# Swapping residues in a minibinder against a bacterial DUF362 protein

An isoleucine sits almost at the end of the target's chain, its branched, greasy side chain followed only by a glycine. It belongs to a bacterial DUF362 domain-containing protein, paired here with a 63-residue minibinder.

Target sequence: MDAEGTVDLPVKGGKHFKAVSMGGHIVNYDSMIVLTHFKGHVMGGFGGSMKNIAIGCADGKIGKAQVHGVDDVTKPWDQWPAKERLMENMAESAKAVVDHFAPRIVYINVLRRMSVDCDCAGTSAAEPTIPDIGILASTDILAIDQASVDLVYNQTHNHDLVERIETRHGLRQLSYMRELGMGSENYELVDIG

Starting binder: MSDATIDFVERVFREAGVNIDLREPGTVLWARVVDGEIERAISRLLRRLSRSRGPSWPVVEAS

Here is the predicted structure of the unmutated complex.
């Protein structure tokens, strides 16, 4: 039973939405820690902190339909927006969340055991090919996801994950976050051991 | 107001032997070597963030 209902959070500067429908619980909290297993993603190319809150905070009916660009999430998948439009929709959903909590939001991306895809709708749960990279932390959502992708691109045995990211145009997640002013892609990476 | 969320995350890492400062904008901290203490610290963080079935934000996407 959805006694909490939903709440619309505004998307300042969004091209696609004026607001995104969020689970109503979101207004009950003053802060957020976003803990994400960074890995490949069948639709987004990769899933980092932005994708985590973009999908995870969106209301199960209206909000998820907005992000996926459909009026009904039961429609055949080939009618769903793909690639850049999906990335832009996700970033606008995430922006609504980030703006709601800022500056009281912290991101942690775990770059270990990064499979190409962990969704198993009858597909493989292939072993990761890329070595573990470590754990990232930041208060800047664009910086942390950009750094995660950059470290993946510089790692050995990364071909399968890089191919997944590129074939889904996943890098649009980063470029659109930059266009929305959600953070800095010119981050400083501080190796703390 | 103190940044209690930042303080909590910094404390979790400090307990794993790593001093970090998350208050610098545009900075990404990278713990390249993840030993057993860091793994336990992350596990403690996960348990604390998901301790009950009640409304819980933070958002966690686990593998």
């Amino acid at each position: 039973m959805d006694a909490e209902g939903t709440v619309d959070l505004p998307v300042k500067g969004g091209k696609h939405f004026k607001a995104v429908s969020m689970g109503g619980h979101i207004v009950n909290y003053d802060s957020m820690i976003v803990l994400t297993h960074f890995k490949g993603h069948v639709m987004g190319g990769f899933g980092g902190s932005m994708k985590n809150i973009a999908i995870g905070c969106a209301d199960g009916k209206i909000g998820k339909a907005q992000v996926h660009g459909v009026d009904d999430v039961t429609k055949p998948w080939d009618q769903w927006p793909a690639k850049e439009r999906l990335m832009e929709n996700m970033a606008e959903s995430a922006k609504a969340v980030v703006d709601h909590f800022a500056p009281r939001i912290v991101y942690i991306n775990v770059l270990r055991r990064m499979s190409v895809d962990c969704d198993c709708a009858g597909t493989s749960a292939a072993e990761p090919t890329i070595p573990d990279i470590g754990i990232l932390a930041s208060t800047d959502i664009l910086a942390i996801d950009q750094a995660s992708v950059d470290l993946v691109y510089n790692q050995t045995h990364n071909h399968d994950l890089v191919e997944r990211i590129e074939t889904r145009h996943g890098l649009r997640q980063l470029s659109y976050m930059r266009e929305l002013g959600m953070g800095s892609e010119n981050y400083e990476l501080v190796d703390i051991g | 107001m103190s940044d209690a969320t930042i303080d909590f995350v910094e404390r979790v890492f400090r307990e794993a032997g790593v001093n970090i400062d998350l208050r610098e904008p545009g900075t990404v901290l990278w713990a390249r070597v993840v030993d057993g203490e860091i793994e336990r610290a992350i596990s403690r963080l996960l348990r604390r963030l998901s301790r009950s079935r009640g409304p819980s934000w933070p958002v966690v996407e686990a593998s």

Every structure and binding outcome here is a computational estimate, with nothing measured. Each round swaps binder residues in the parent sequence, the best design so far, and only an improvement replaces it. The starting binder has no reliable docking position.

## Round 1: V18A, T27I, I38L

V18 lies in a loop, T27 in the first strand and I38 in the second helix, all without assignable contacts. Predicted affinity holds steady. The binder remains unplaced, so contacts offer no explanation.

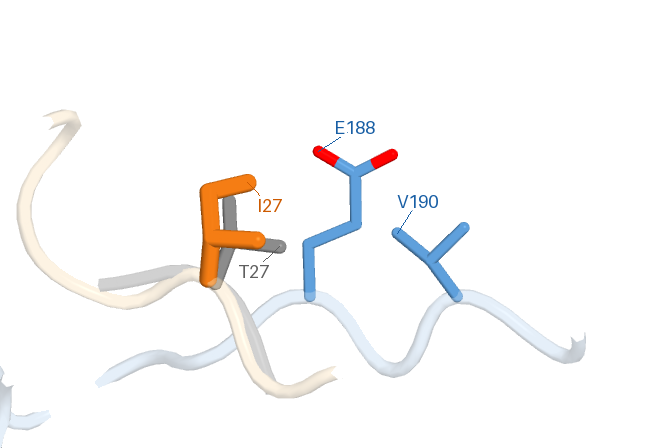
T27I near target E188 and V190, with the old side chain gray, the new one orange and target residues blue. In every panel, a dashed line is a polar contact in that particular model; the text follows the consensus of the predictions, so the two can differ.

## Round 2: G26R, A31P

G26 precedes the first strand and A31 lies within it, neither with known partners. Computed binding goes down, still without a settled position. Losing glycine's flexibility could hurt, as could proline's inability to donate a backbone hydrogen bond.

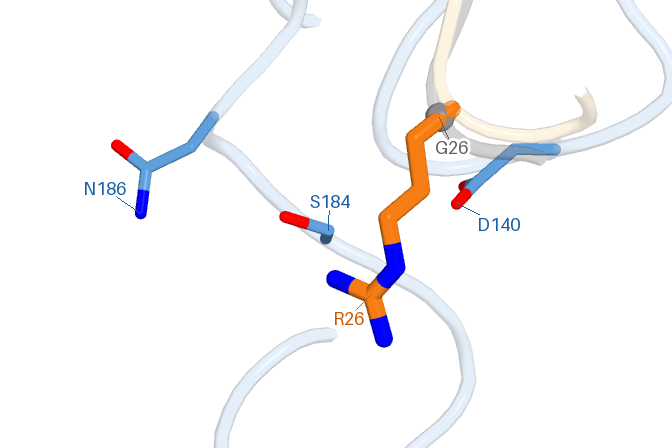
G26R near target D140, S184 and N186.

## Round 3: L29G, R32A, E61R

L29 and R32 occupy the first strand and E61 the second, with partners unknown. The modelled interface deteriorates. Docking stays uncertain, though glycine may loosen the strand.

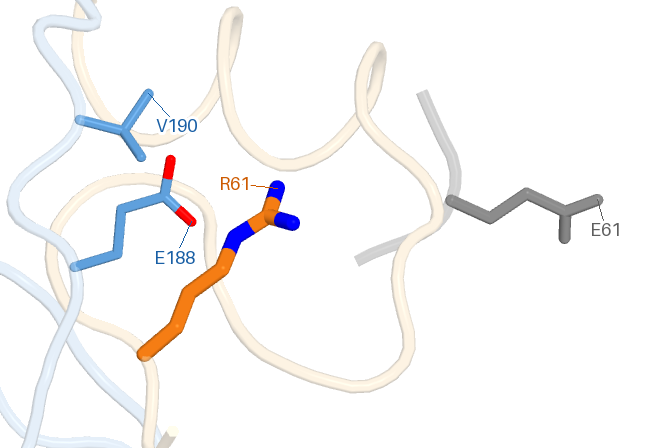
Overlay of E61R near target E188 and V190.

## Round 4: I38V

This swap trims one carbon from helical I38, which has no assignable contacts. Predicted affinity rises, and I38V joins the parent sequence. The binder now docks, with V38 grazing the target's I135. So faint a contact explains little, but the smaller side chain may let the helix settle.

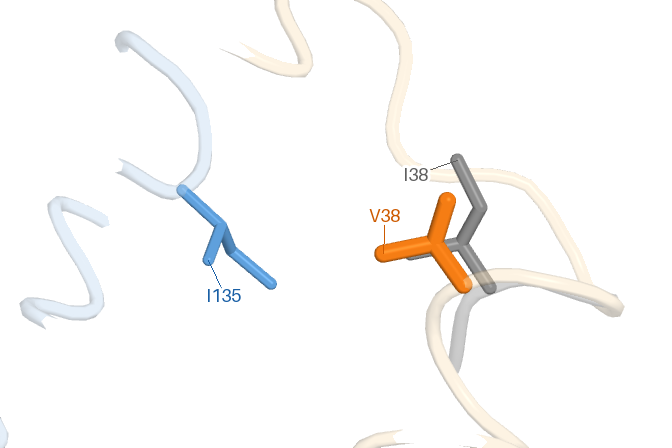
I38V beside target I135.

## Round 5: S43R

S43, also in the second helix, has no lasting contact with the target. With arginine there, computed binding goes down. The docking becomes unreliable, for reasons the contacts do not reveal.

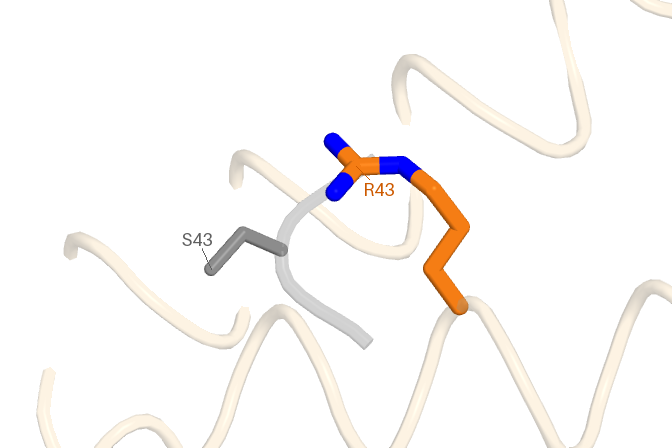
Overlay of S43R, with no target residue close enough to draw.

## Round 6: L29W, S56R, S63N

L29 rests against the target's V190 and pairs backbones with its A137. Loop residue S56 brushes target S31, while terminal S63 skims target K39 and D119.

The modelled interface improves greatly, and all three swaps carry forward. W29 keeps the old contacts and reaches target I192, the isoleucine near the chain's end. R56's backbone hydrogen-bonds to target S31, and N63 meets target C118. Binder F13 also settles against target A137 and I192. Broader hydrophobic burial plausibly helps, though no swap is isolated.

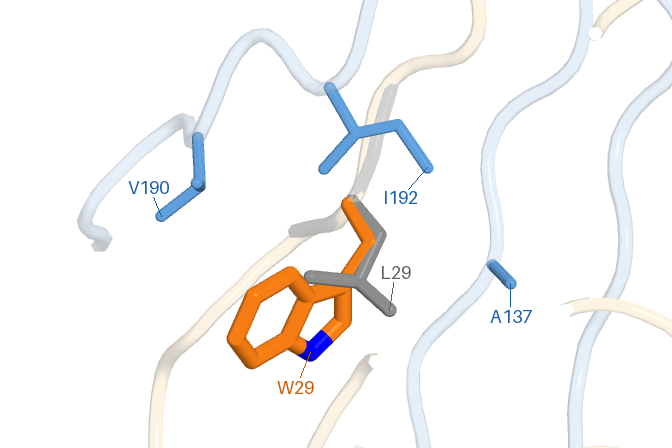
L29W with target A137, V190 and I192.

## Round 7: L22I, V28P, A62G

Loop residue L22 touches the target's V106, A137 and S138. V28 nestles among target L136, A143, I144, A147, Y187 and L189, pairing backbones with E188 and V190. A62 lies against target N52.

Predicted affinity falls sharply, and no dependable docking remains. Proline probably disrupts the strand pairing, although either companion swap could contribute.

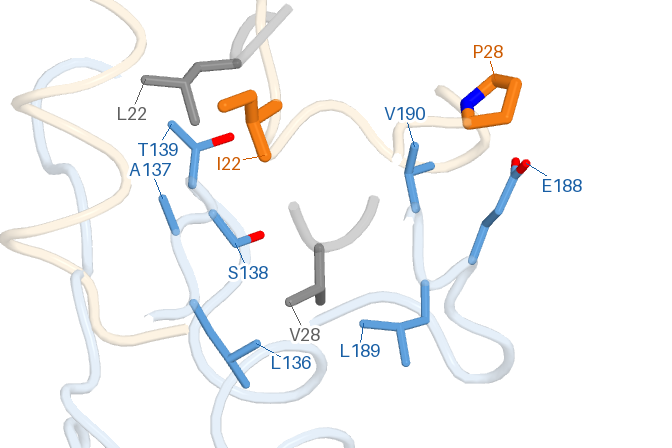
Overlay of V28P and L22I near target L136, A137, S138 and V190.

## Round 8: P25S, R56Q

Loop residue P25 has no persistent partner, while R56's backbone bonds to the target's S31. Computed binding goes down steeply. S25 finds no steady partner, Q56 only grazes target Y29 and D30, and binder L22, E39 and L46 each lose a packing contact. Losing proline's rigidity or arginine's charge may shift the whole binder.

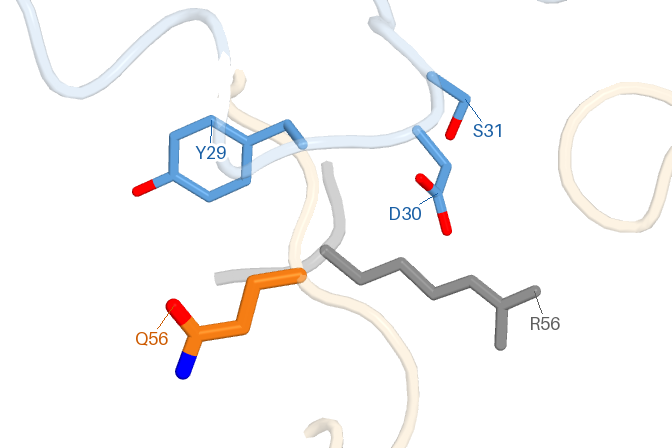
R56Q with target Y29, D30 and S31.

## Round 9: A62E

A62, in the second strand, touches the target's N52 and bonds to it through its backbone. Predicted affinity is essentially unchanged. E62 gains a salt bridge with target K51 but loses that hydrogen bond, perhaps an even trade.

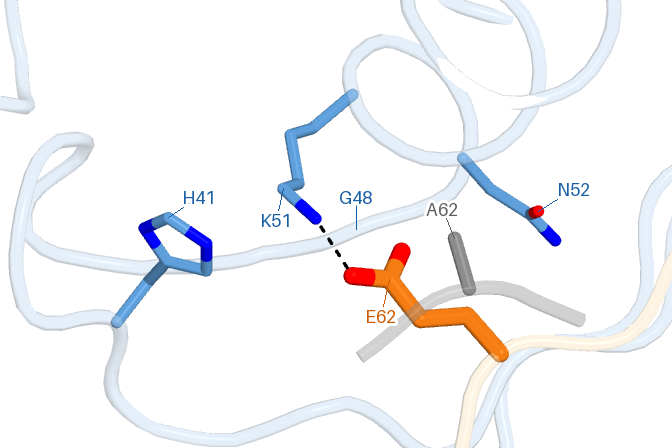
A62E with target K51 and N52.

## Round 10: V28A, R32E, E39L

V28 fills the hydrophobic pocket by the target's L136. R32 forms a salt bridge with target D191, and helical E39 forms one with target R112.

The modelled interface deteriorates badly, leaving no trustworthy placement. A smaller pocket residue, a reversed charge and a deleted charge are all plausible causes.

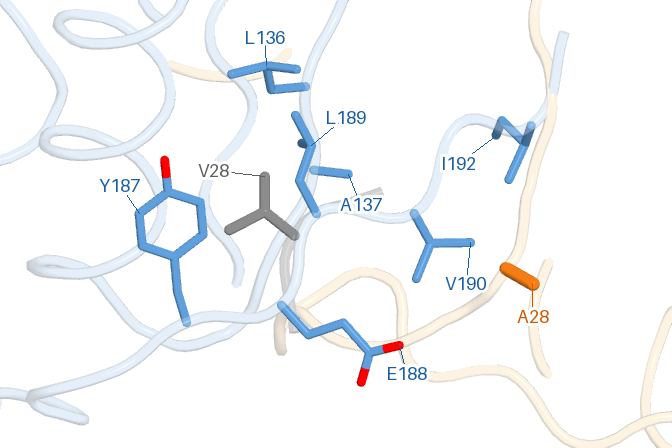
Overlay of V28A near target L136, Y187 and L189.

## Round 11: N63D

N63 ends the binder, lying against the target's C118. Computed binding stays level. D63 exchanges that contact for a backbone hydrogen bond to target K39, suggesting a tolerant terminus.

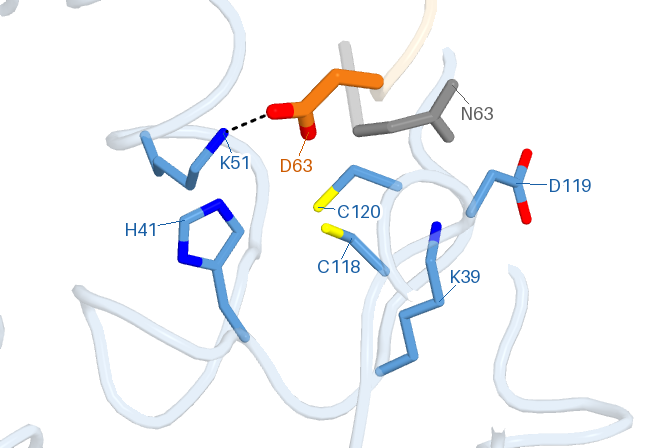
N63D near target K39, C118 and D119.

## Round 12: E39R

E39 leans on the target's I135 and pairs its charge with target R112. Predicted affinity falls. R39 puts a positive charge beside that arginine, and binder V33 loses its backbone bond to target I133. Repulsion replacing attraction is the likely cause.

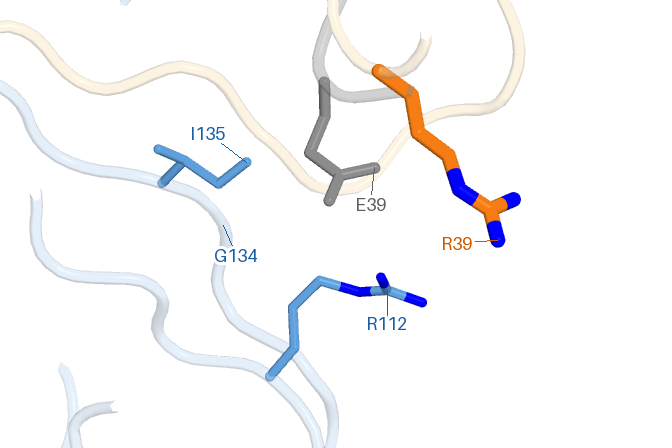
E39R with target R112, G134 and I135.

## Round 13: V28K, R32K, V33W

V28 occupies its pocket, R32 pairs with the target's D191, and loop residue V33 contacts target D132 and I133. Computed binding goes far down, and the docking becomes uncertain. Burying lysine at 28 is probably costly, but tryptophan's bulk or the loss of arginine could also matter.

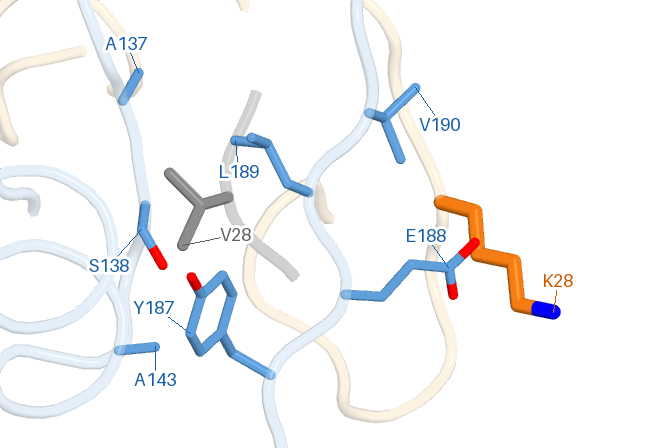
Overlay of V28K near target A143, Y187 and L189.

## Round 14: T27D, V59G, E61L

T27's backbone bonds to the target's S138. In the second strand, V59 rests on target L35, while E61 skims target L35 and N52.

The modelled interface deteriorates. Yet D27 adds contact with target V190, G59 and L61 gain backbone pairing, and L61 reaches target I53 and G56. Meanwhile, binder F13 and I20 both leave target I192, a loss that may outweigh the gains.

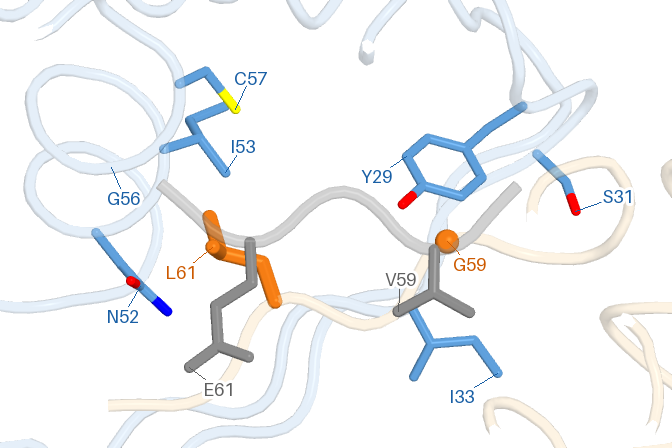
Overlay of E61L and V59G near target I33, N52, I53 and G56.

## Round 15: I20L, R32Q

Loop residue I20 covers the target's I192, and R32 bridges to target D191. Predicted affinity falls a long way, with no convincing placement left. Both swaps look mild, but glutamine cannot form the salt bridge, and leucine's different branching may fit poorly.

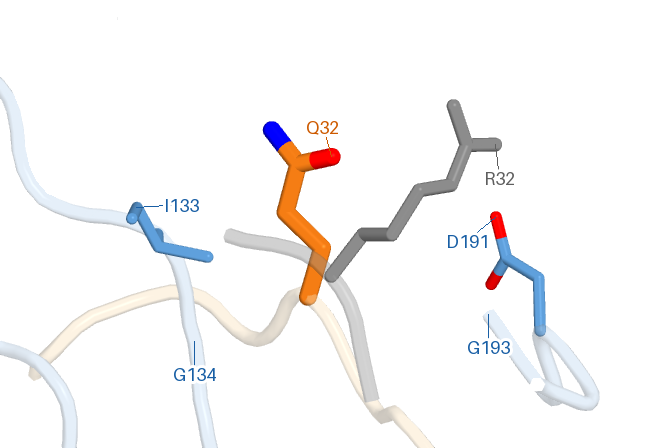
R32Q near target D191 and G193.

## Round 16: L22I, V28S

L22 sits against the target's V106, A137 and S138, and V28 in its pocket. Computed binding goes down heavily, and the binder loses its defined position. Small, polar serine probably suits the pocket poorly, though L22I, also present in round 7, may share responsibility.

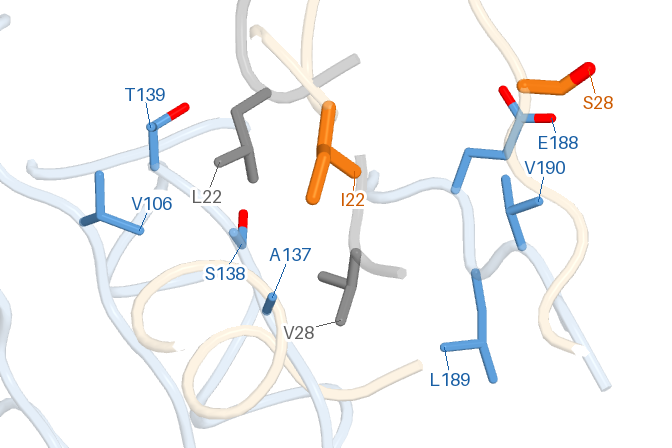
Overlay of V28S and L22I near target V106, A137 and L189.

## Round 17: W30I, W57E

W30, in the first strand, touches the target's I133, L136, L151, L189 and D191, and hydrogen-bonds to I133's backbone. Loop residue W57 hydrogen-bonds to target S31.

Predicted affinity rises substantially, and both swaps are kept. I30 gives up target I133 but retains the other contacts, including backbone pairing with target V190 and I192. E57 only brushes target S31, while binder R53 now bonds to it and meets target I33. Isoleucine may fit the strand better, or removing W57 may make room for R53.

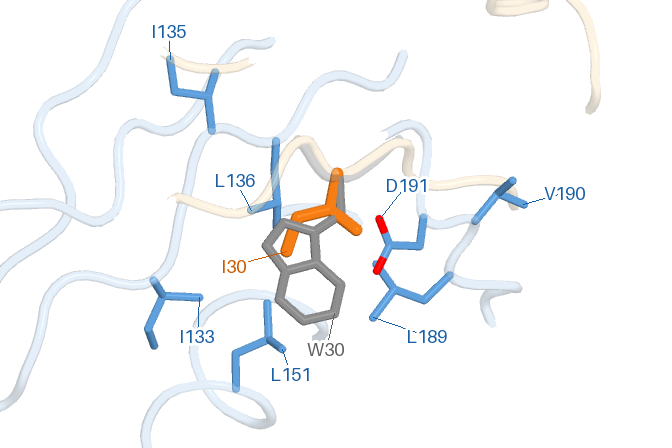
W30I with target I133, L136, L151 and L189.

## The resulting design

The best design overall carries L29W, W30I, I38V, S56R, W57E and S63N. Its predicted affinity is far above the start's, and its modelled interface is confident.

Final binder: MSDATIDFVERVFREAGVNIDLREPGTVWIARVVDGEVERAISRLLRRLSRSRGPREPVVEAN

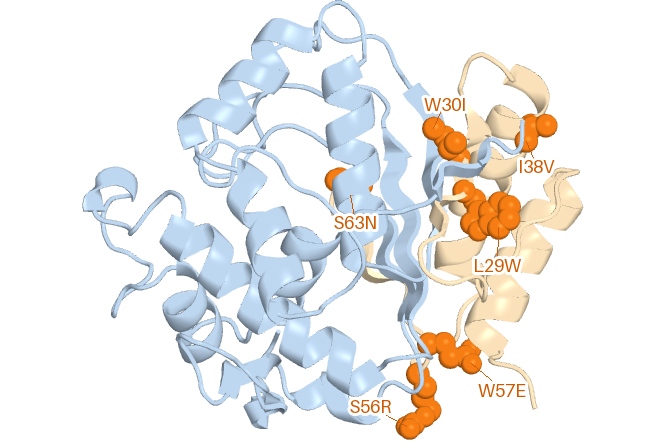
The final complex, with the target pale blue, the binder pale orange and changed side chains as orange spheres.

## What this target wants

The predictions favor extending the target's sheet. Binder positions 28 to 31 pair with target backbone at I135, A137, V190 and I192, while positions 60 and 62 pair along target I33, L35 and H37.

Compact, branched hydrophobic side chains appear to suit 28 and 30, facing target L136 and L189. Tryptophan at 29 joins binder F13 and I20 around target I192. Leucine at 22 and valine at 38 are also worth keeping.

Among charges, the models favor glutamate at 39 for target R112, arginine at 32 for target D191 and arginine at 56 for target D30. Only position 39 has a single swap supporting that preference. Positions 62 and 63 tolerate acidic residues without predicted gain.

The predictions argue against arginine at 39 or 43 and, from combined swaps only, against proline or glycine within the strands and small or polar residues at 28.